# A nanobody against ribosomal RNA small subunit methyltransferase G

A glutamate sits on a strand of the target, bacterial ribosomal RNA small subunit methyltransferase G, where it meets both an arginine and the backbone of a nanobody's CDR3 loop. Nearby, CDR3 rests on the target's strands, while CDR2 lies against its loops.

Target sequence: MCNSQTSRVKVLIEILDKAQKLNFLGNAPITDHVKNANGFLEAIRTFSKDNQYGNIIDIGSGGGVPALILIEKLENWSFVLLERKQKRAEFLTQAIRALDVSERVEVVCDEVENVARSMDYMYTADFVTARAFGPPAVTAECACRLLKRNKFLVVSEPPNSENRWVDGNLASTGLSAVKYLKLGISSFQVLQLTNQPSDKLPRRPGIPRKRPLW

Starting nanobody: EVQLVESGGGLVQPGGSLRLSCAASGFTFSNYDMSWVRQAPGKGLEWIGRIYDMGGTAYNPSLKSLVTISRDNSKNTLYLQMNSLRAEDTATYYCARNPPPIFGPRGGRGGAQDYWGQGTTVTVSS

Residues are numbered sequentially along each chain, without an antibody numbering scheme. All structures and outcomes here are computed predictions, assessed at the interface rather than measured. Each design is made from, and compared with, the best one so far, called the baseline.

## CDR2 and the target's loops

The binder's Met54 lies against the target's Tyr123, Arg149, Leu193, Asn195 and Gln196. What does M54D do?

Predicted binding is reduced, and the design cannot be placed reliably on the target. Although Arg149 offers an opposite charge, the cost of stripping water from a short carboxylate may outweigh any attraction.

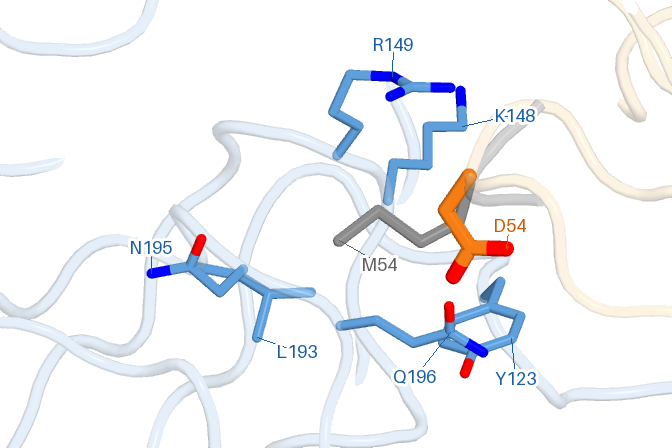
M54D laid onto the baseline's pose, with the old side chain gray, the new one orange, and target residues including Tyr123 and Arg149 blue. In every panel, a dashed line is a polar contact in that particular model; the discussion ignores those that don't recur across predictions.

The binder's Tyr52 rests on the target's Met122 and Tyr123. What happens when Y52F removes its hydroxyl?

Predicted binding is essentially unchanged, and the baseline keeps tyrosine. Phe52 touches the same residues, which suggests that the ring makes the contact and the hydroxyl adds little.

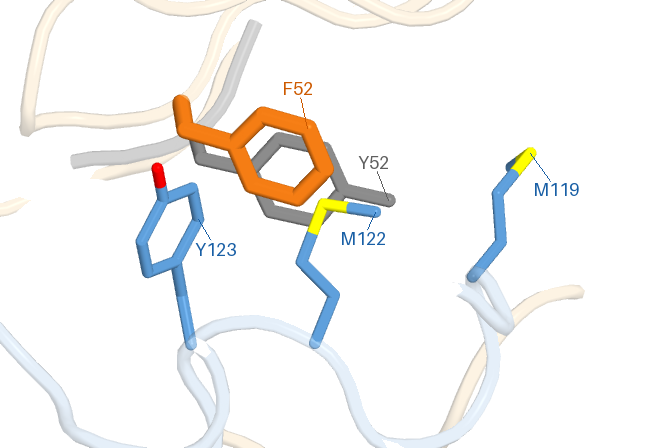
Y52F beside the target's Met119, Met122 and Tyr123.

The binder's Gly56 only grazes the target's Tyr123 and Gln196. How does G56L fare?

Predicted affinity increases, and G56L joins the baseline. Leu56 packs against the target's Tyr123, Arg149 and Gln196, probably covering surface that glycine leaves open. Elsewhere in the binder, Thr57 gains hydrogen bonds to Gln196 and Arg50 meets the target's Met119, while Met54 loses its packing with Tyr123, Leu193 and Asn195.

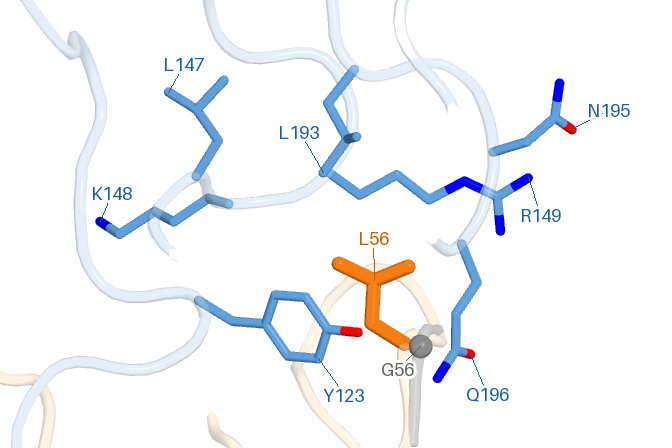
G56L, with the old binder laid onto the new pose, near the target's Tyr123, Arg149 and Gln196.

With the binder's Arg50 now against the target's Met119, what follows from R50F?

This design underperforms in silico and has no dependable pose. Aromatic rings often pair well with methionine, so arginine may supply something beyond packing, such as its charge or flexibility.

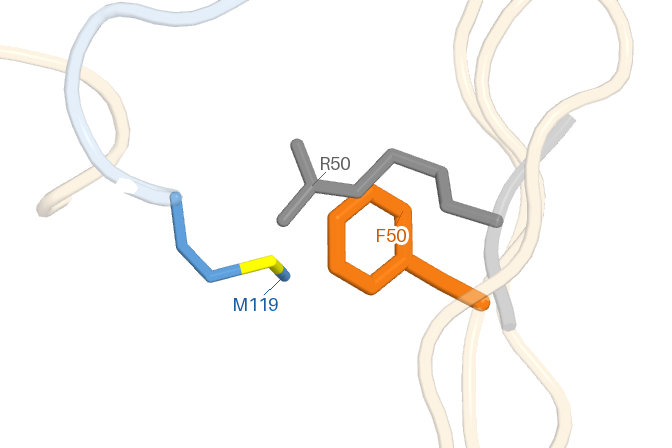
R50F beside the target's Met119.

## CDR3 on the target's strands

The binder's Phe103 sits against the target's Asn55, Ile57, Ser78, Phe79, Val80 and Thr124. What is the effect of F103I, which keeps the position hydrophobic?

Predicted affinity is much lower, and no convincing complex emerges. A shorter, branched side chain probably cannot cover this largely nonpolar patch as a flat ring does.

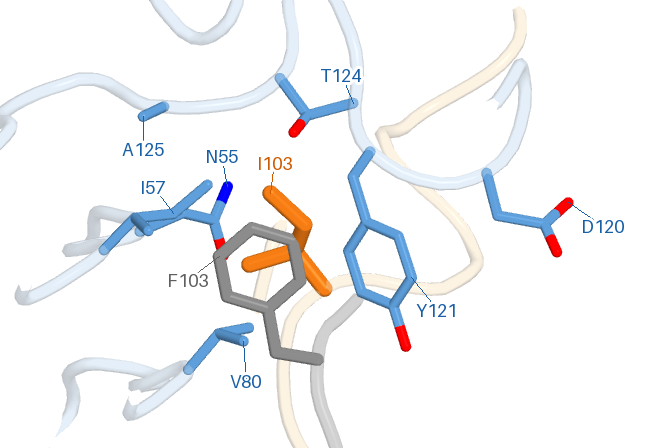
F103I among the target's Asn55, Ile57, Val80 and Thr124.

What about F103Y, which adds a hydroxyl to the ring lying on those same strands?

Predicted binding is sharply reduced, leaving the pose uncertain. The hydroxyl may lack room or a hydrogen-bonding partner. The difference between phenylalanine and tyrosine, negligible at binder position 52, matters greatly here.

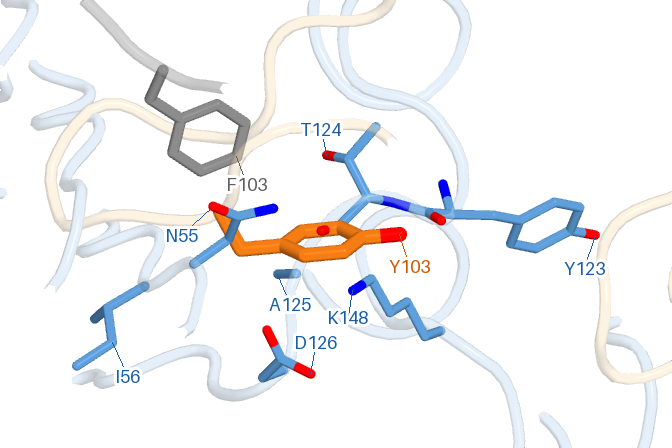
F103Y laid onto the baseline's pose, near the target's Asn55, Ile56 and Thr124.

Further along CDR3, Pro105 touches the target's Ser102. How does P105N compare?

It is predicted to impair binding severely, and its contacts cannot be assigned with confidence. Proline restricts the backbone, so it may help hold the loop in the shape that presents Phe103.

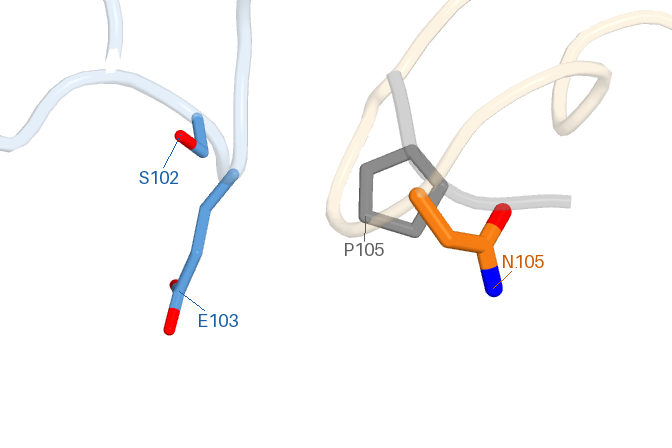
P105N beside the target's Ser102 and Glu103.

## Side chains across CDR2 and CDR3

Back in CDR2, R50N puts a short, neutral amide in place of the arginine that meets the target's Met119. What results?

Predicted affinity decreases steeply, with no trustworthy placement of the binder. Both substitutions at position 50 remove the charge, and the smaller side chain fares worse, so reach or bulk may count as well.

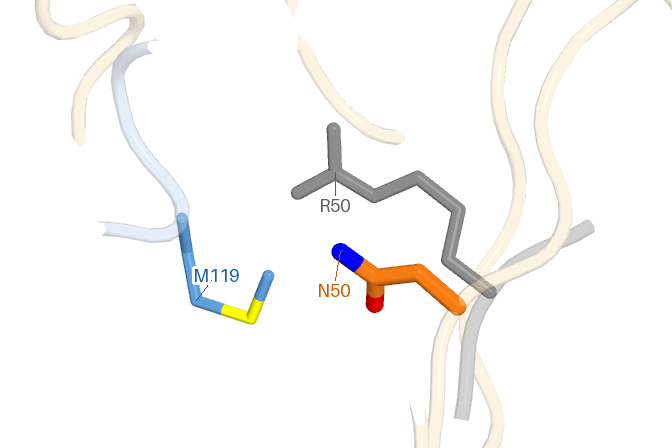
R50N beside the target's Met119.

F103H sets a different aromatic ring where the binder's Phe103 meets the target's Ile57, Val80 and their neighbours. How does it do?

Predicted binding is greatly reduced, and the complex is poorly defined. Histidine is smaller and more polar than phenylalanine, so aromatic character alone appears insufficient.

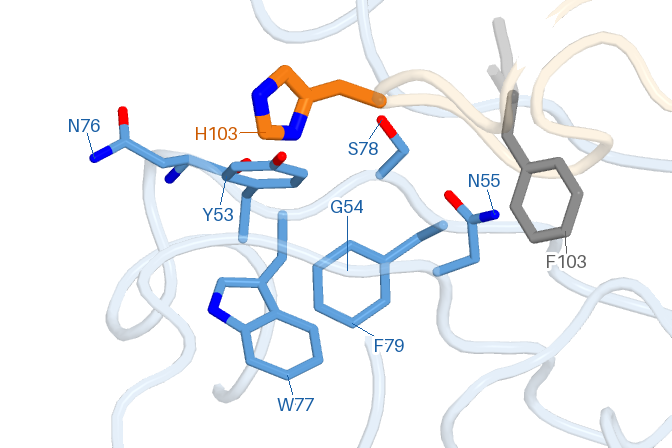
F103H laid onto the baseline's pose, near the target's Asn55, Ser78 and Phe79.

The binder's Leu56 lies against the target's Tyr123, Arg149 and Gln196. What does L56V change?

Predicted affinity is lower, and no reliable pose is found. Valine is shorter and branches next to the backbone, so it may fall short of the surface that leucine covers.

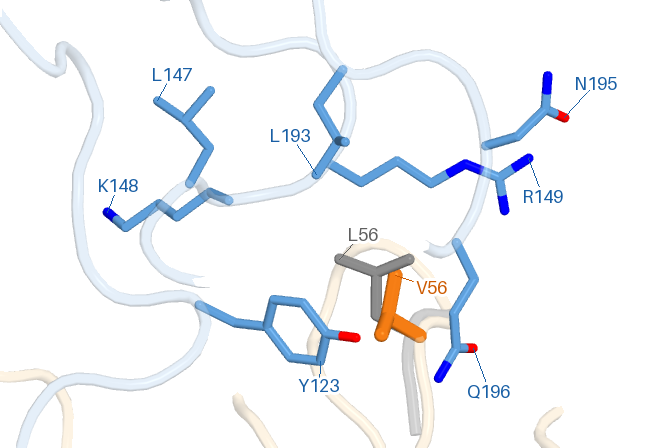
L56V laid onto the baseline's pose, near the target's Tyr123, Arg149 and Gln196.

The target residues around the binder's Phe103 include polar Asn55, Ser78 and Thr124. What happens when F103N offers them an amide?

The design underperforms by a wide margin in silico, and its position on the target is unresolved. Together with the other substitutions here, this points to a need for phenylalanine's particular shape and nonpolar surface.

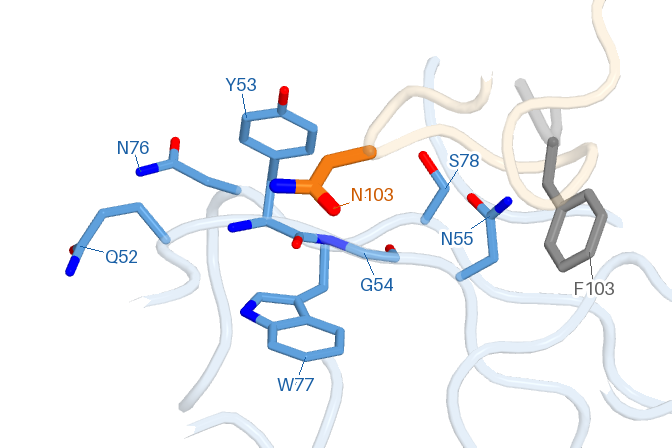
F103N laid onto the baseline's pose, near the target's Asn55, Trp77 and Ser78.

## Along the CDR3 loop

The binder's Arg109 forms a salt bridge with the target's Glu106, leans on Asp120 and hydrogen-bonds to Tyr121. What does R109Q do?

Predicted affinity decreases markedly, and the binder has no well-defined pose. Glutamine can still form hydrogen bonds, but these acidic neighbours probably favor arginine's positive charge and length.

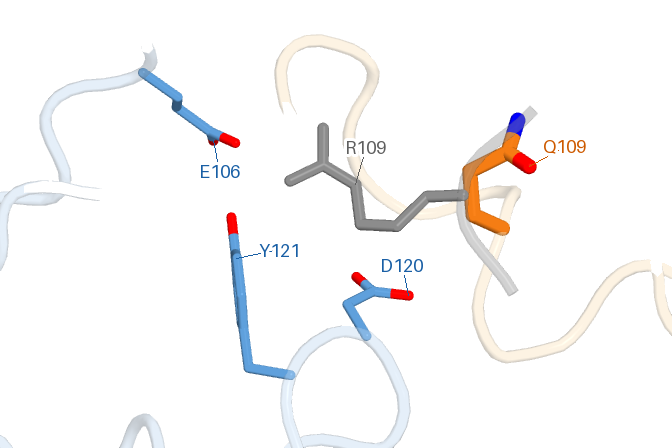
R109Q among the target's Glu106, Asp120 and Tyr121.

P105Q places a longer, flexible side chain where the binder's proline meets the target's Ser102. How does it fare?

Predicted binding is strongly reduced, with no dependable contacts to inspect. Amides of either length do poorly, which fits a role for proline in shaping the loop.

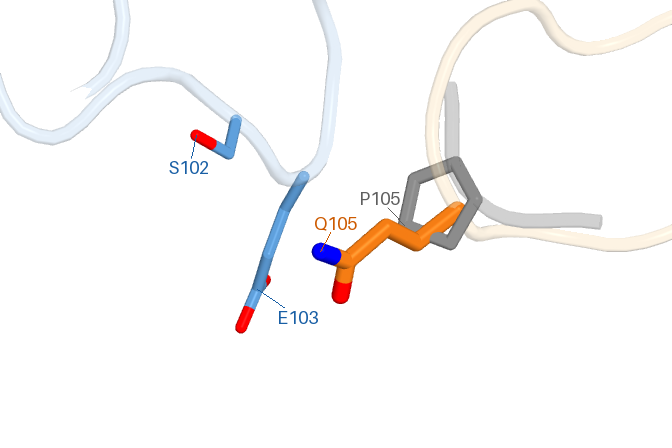
P105Q beside the target's Ser102 and Glu103.

The binder's Ile102 just brushes the target's Ser78. What is the effect of I102R?

It is predicted to improve binding and joins G56L in the baseline. Arg102 makes only glancing contact with the target's Tyr53, Asn55 and Ser78, and the binder's Arg50 no longer packs against Met119. These contacts do not explain the gain, though a polar side chain may suit this loosely held position.

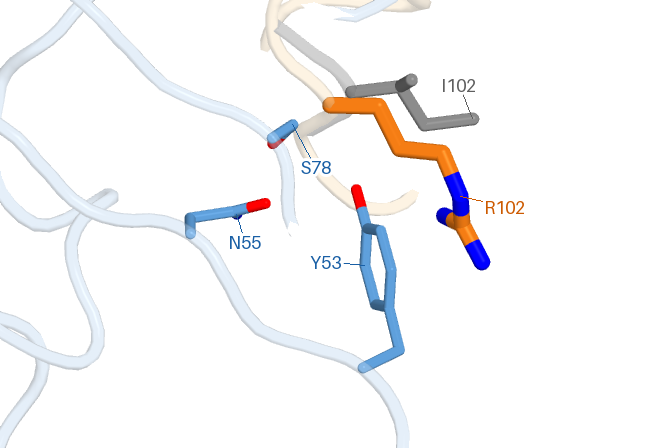
I102R near the target's Tyr53, Asn55 and Ser78.

The backbone of the binder's Gly104 hydrogen-bonds to the target's Glu106. What happens when G104R adds a positive side chain there?

Predicted affinity is far lower, and the binder cannot be positioned with confidence. The close backbone approach may leave no room for arginine, or the loop may need angles that glycine adopts more easily.

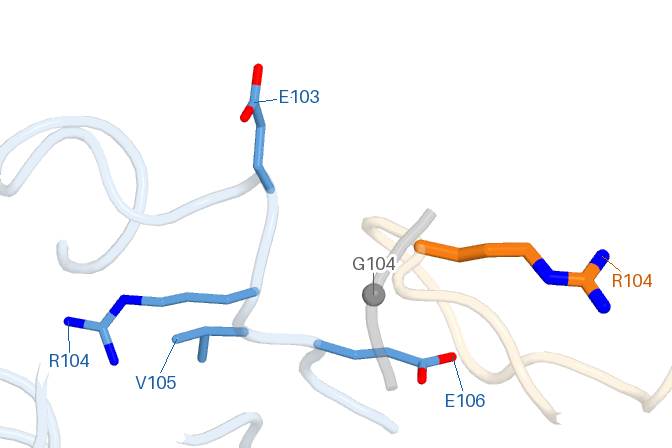
G104R near the target's Glu103, Arg104, Val105 and Glu106.

The binder's Gly110 lightly touches the target's Met119. How does G110L compare with the baseline?

Predicted binding is reduced. Leu110 still only skims Met119, so it probably costs the loop some of glycine's freedom without adding useful packing.

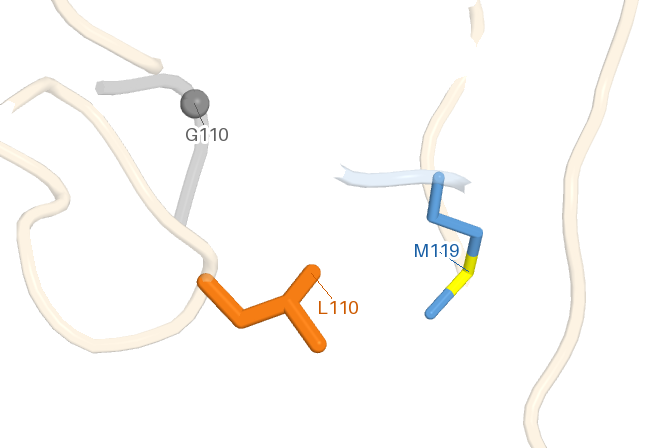
G110L, with the old binder laid onto the new pose, beside the target's Met119.

## CDR2 beside the target's Arg149

In the current baseline, the binder's Met54 rests on the target's Arg149 and makes a backbone hydrogen bond to it. What follows from M54G?

The design outperforms the baseline in silico, and M54G is carried forward. Gly54 keeps the hydrogen bond, so the methionine side chain appears dispensable, at least with Leu56 present. Glycine may let the loop settle more easily, without the charge that aspartate brings.

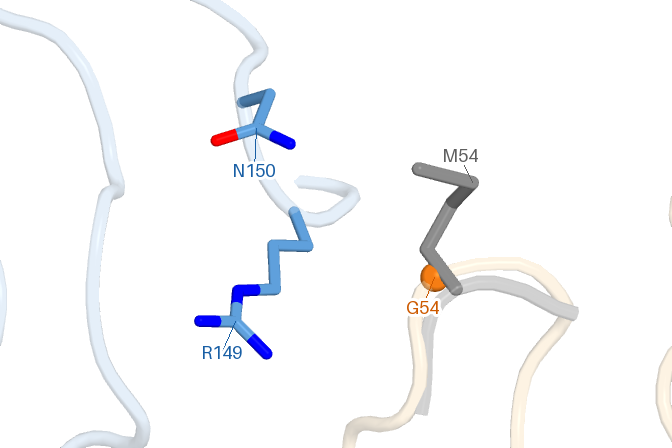
M54G beside the target's Arg149 and Asn150.

The binder's Leu56 still meets the target's Tyr123, Arg149 and Gln196. What does L56N, a polar substitution of similar size, do?

Predicted affinity decreases sharply. Asn56 touches Tyr123 and hydrogen-bonds to Gln196, but its packing against Arg149 disappears, as does Gly54's hydrogen bond to that residue. The binder's Tyr52 gains contact with the target's Met122, and its Arg109 gains hydrogen bonds to Tyr121 and the Asp120 backbone. These additions apparently cannot replace leucine's nonpolar packing and the hold on Arg149.

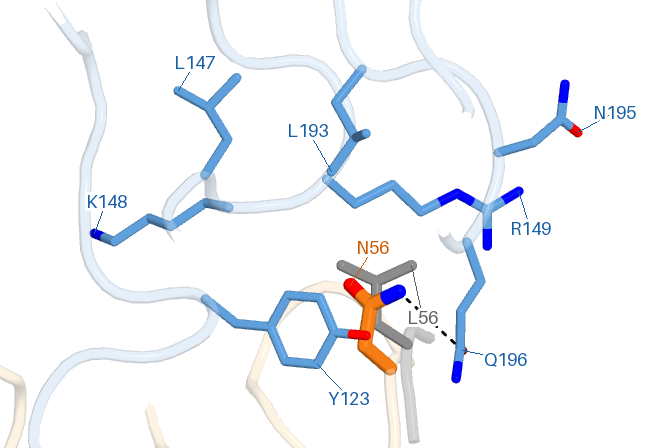
L56N among the target's Tyr123, Arg149 and Gln196.

## The whole interface

The best design overall is M54G+G56L+I102R. Its predicted binding is much improved over the start, and its interface is modelled with confidence.

Final nanobody: EVQLVESGGGLVQPGGSLRLSCAASGFTFSNYDMSWVRQAPGKGLEWIGRIYDGGLTAYNPSLKSLVTISRDNSKNTLYLQMNSLRAEDTATYYCARNPPPRFGPRGGRGGAQDYWGQGTTVTVSS

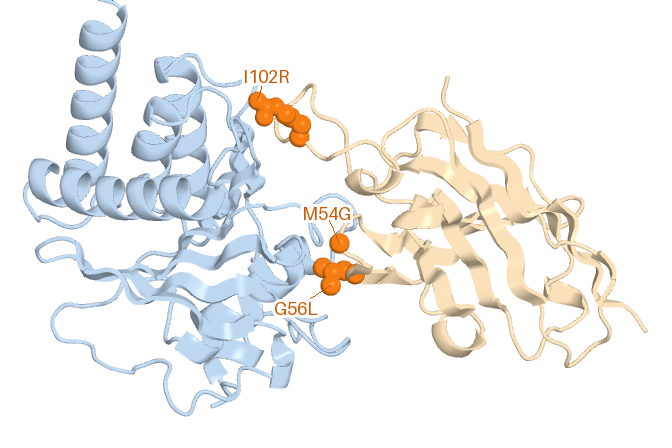
The final complex, with the target pale blue, the binder pale orange, and M54G+G56L+I102R as orange spheres.

In CDR3, the predictions favor phenylalanine at position 103, lying across the target's strands around Ile57, Phe79 and Val80. They also favor Gly104 and Arg109 to engage the target's Glu106 through backbone and charge, with proline at 105 beside them. Arginine is preferred to isoleucine at 102, and in the final model it rests on the target's Ser78 and hydrogen-bonds to the backbone of Asn76.

In CDR2, they favor leucine at 56 against the target's Tyr123, Arg149 and Gln196, and glycine at 54, whose backbone bonds to Arg149. Either tyrosine or phenylalanine serves at 52. Arginine is the best residue tried at 50, although its packing against Met119 does not persist. The binder's Trp47 and Ala58 cover the target's Met119, Thr57 bonds to Gln196, and Lys64 pairs with Asp199, but no substitution tests these contacts.

The predictions argue against changing the ring at binder position 103, putting amides at 50, 105 or 109, adding bulk at 104 or 110, placing aspartate at 54, or using a shorter or polar side chain at 56.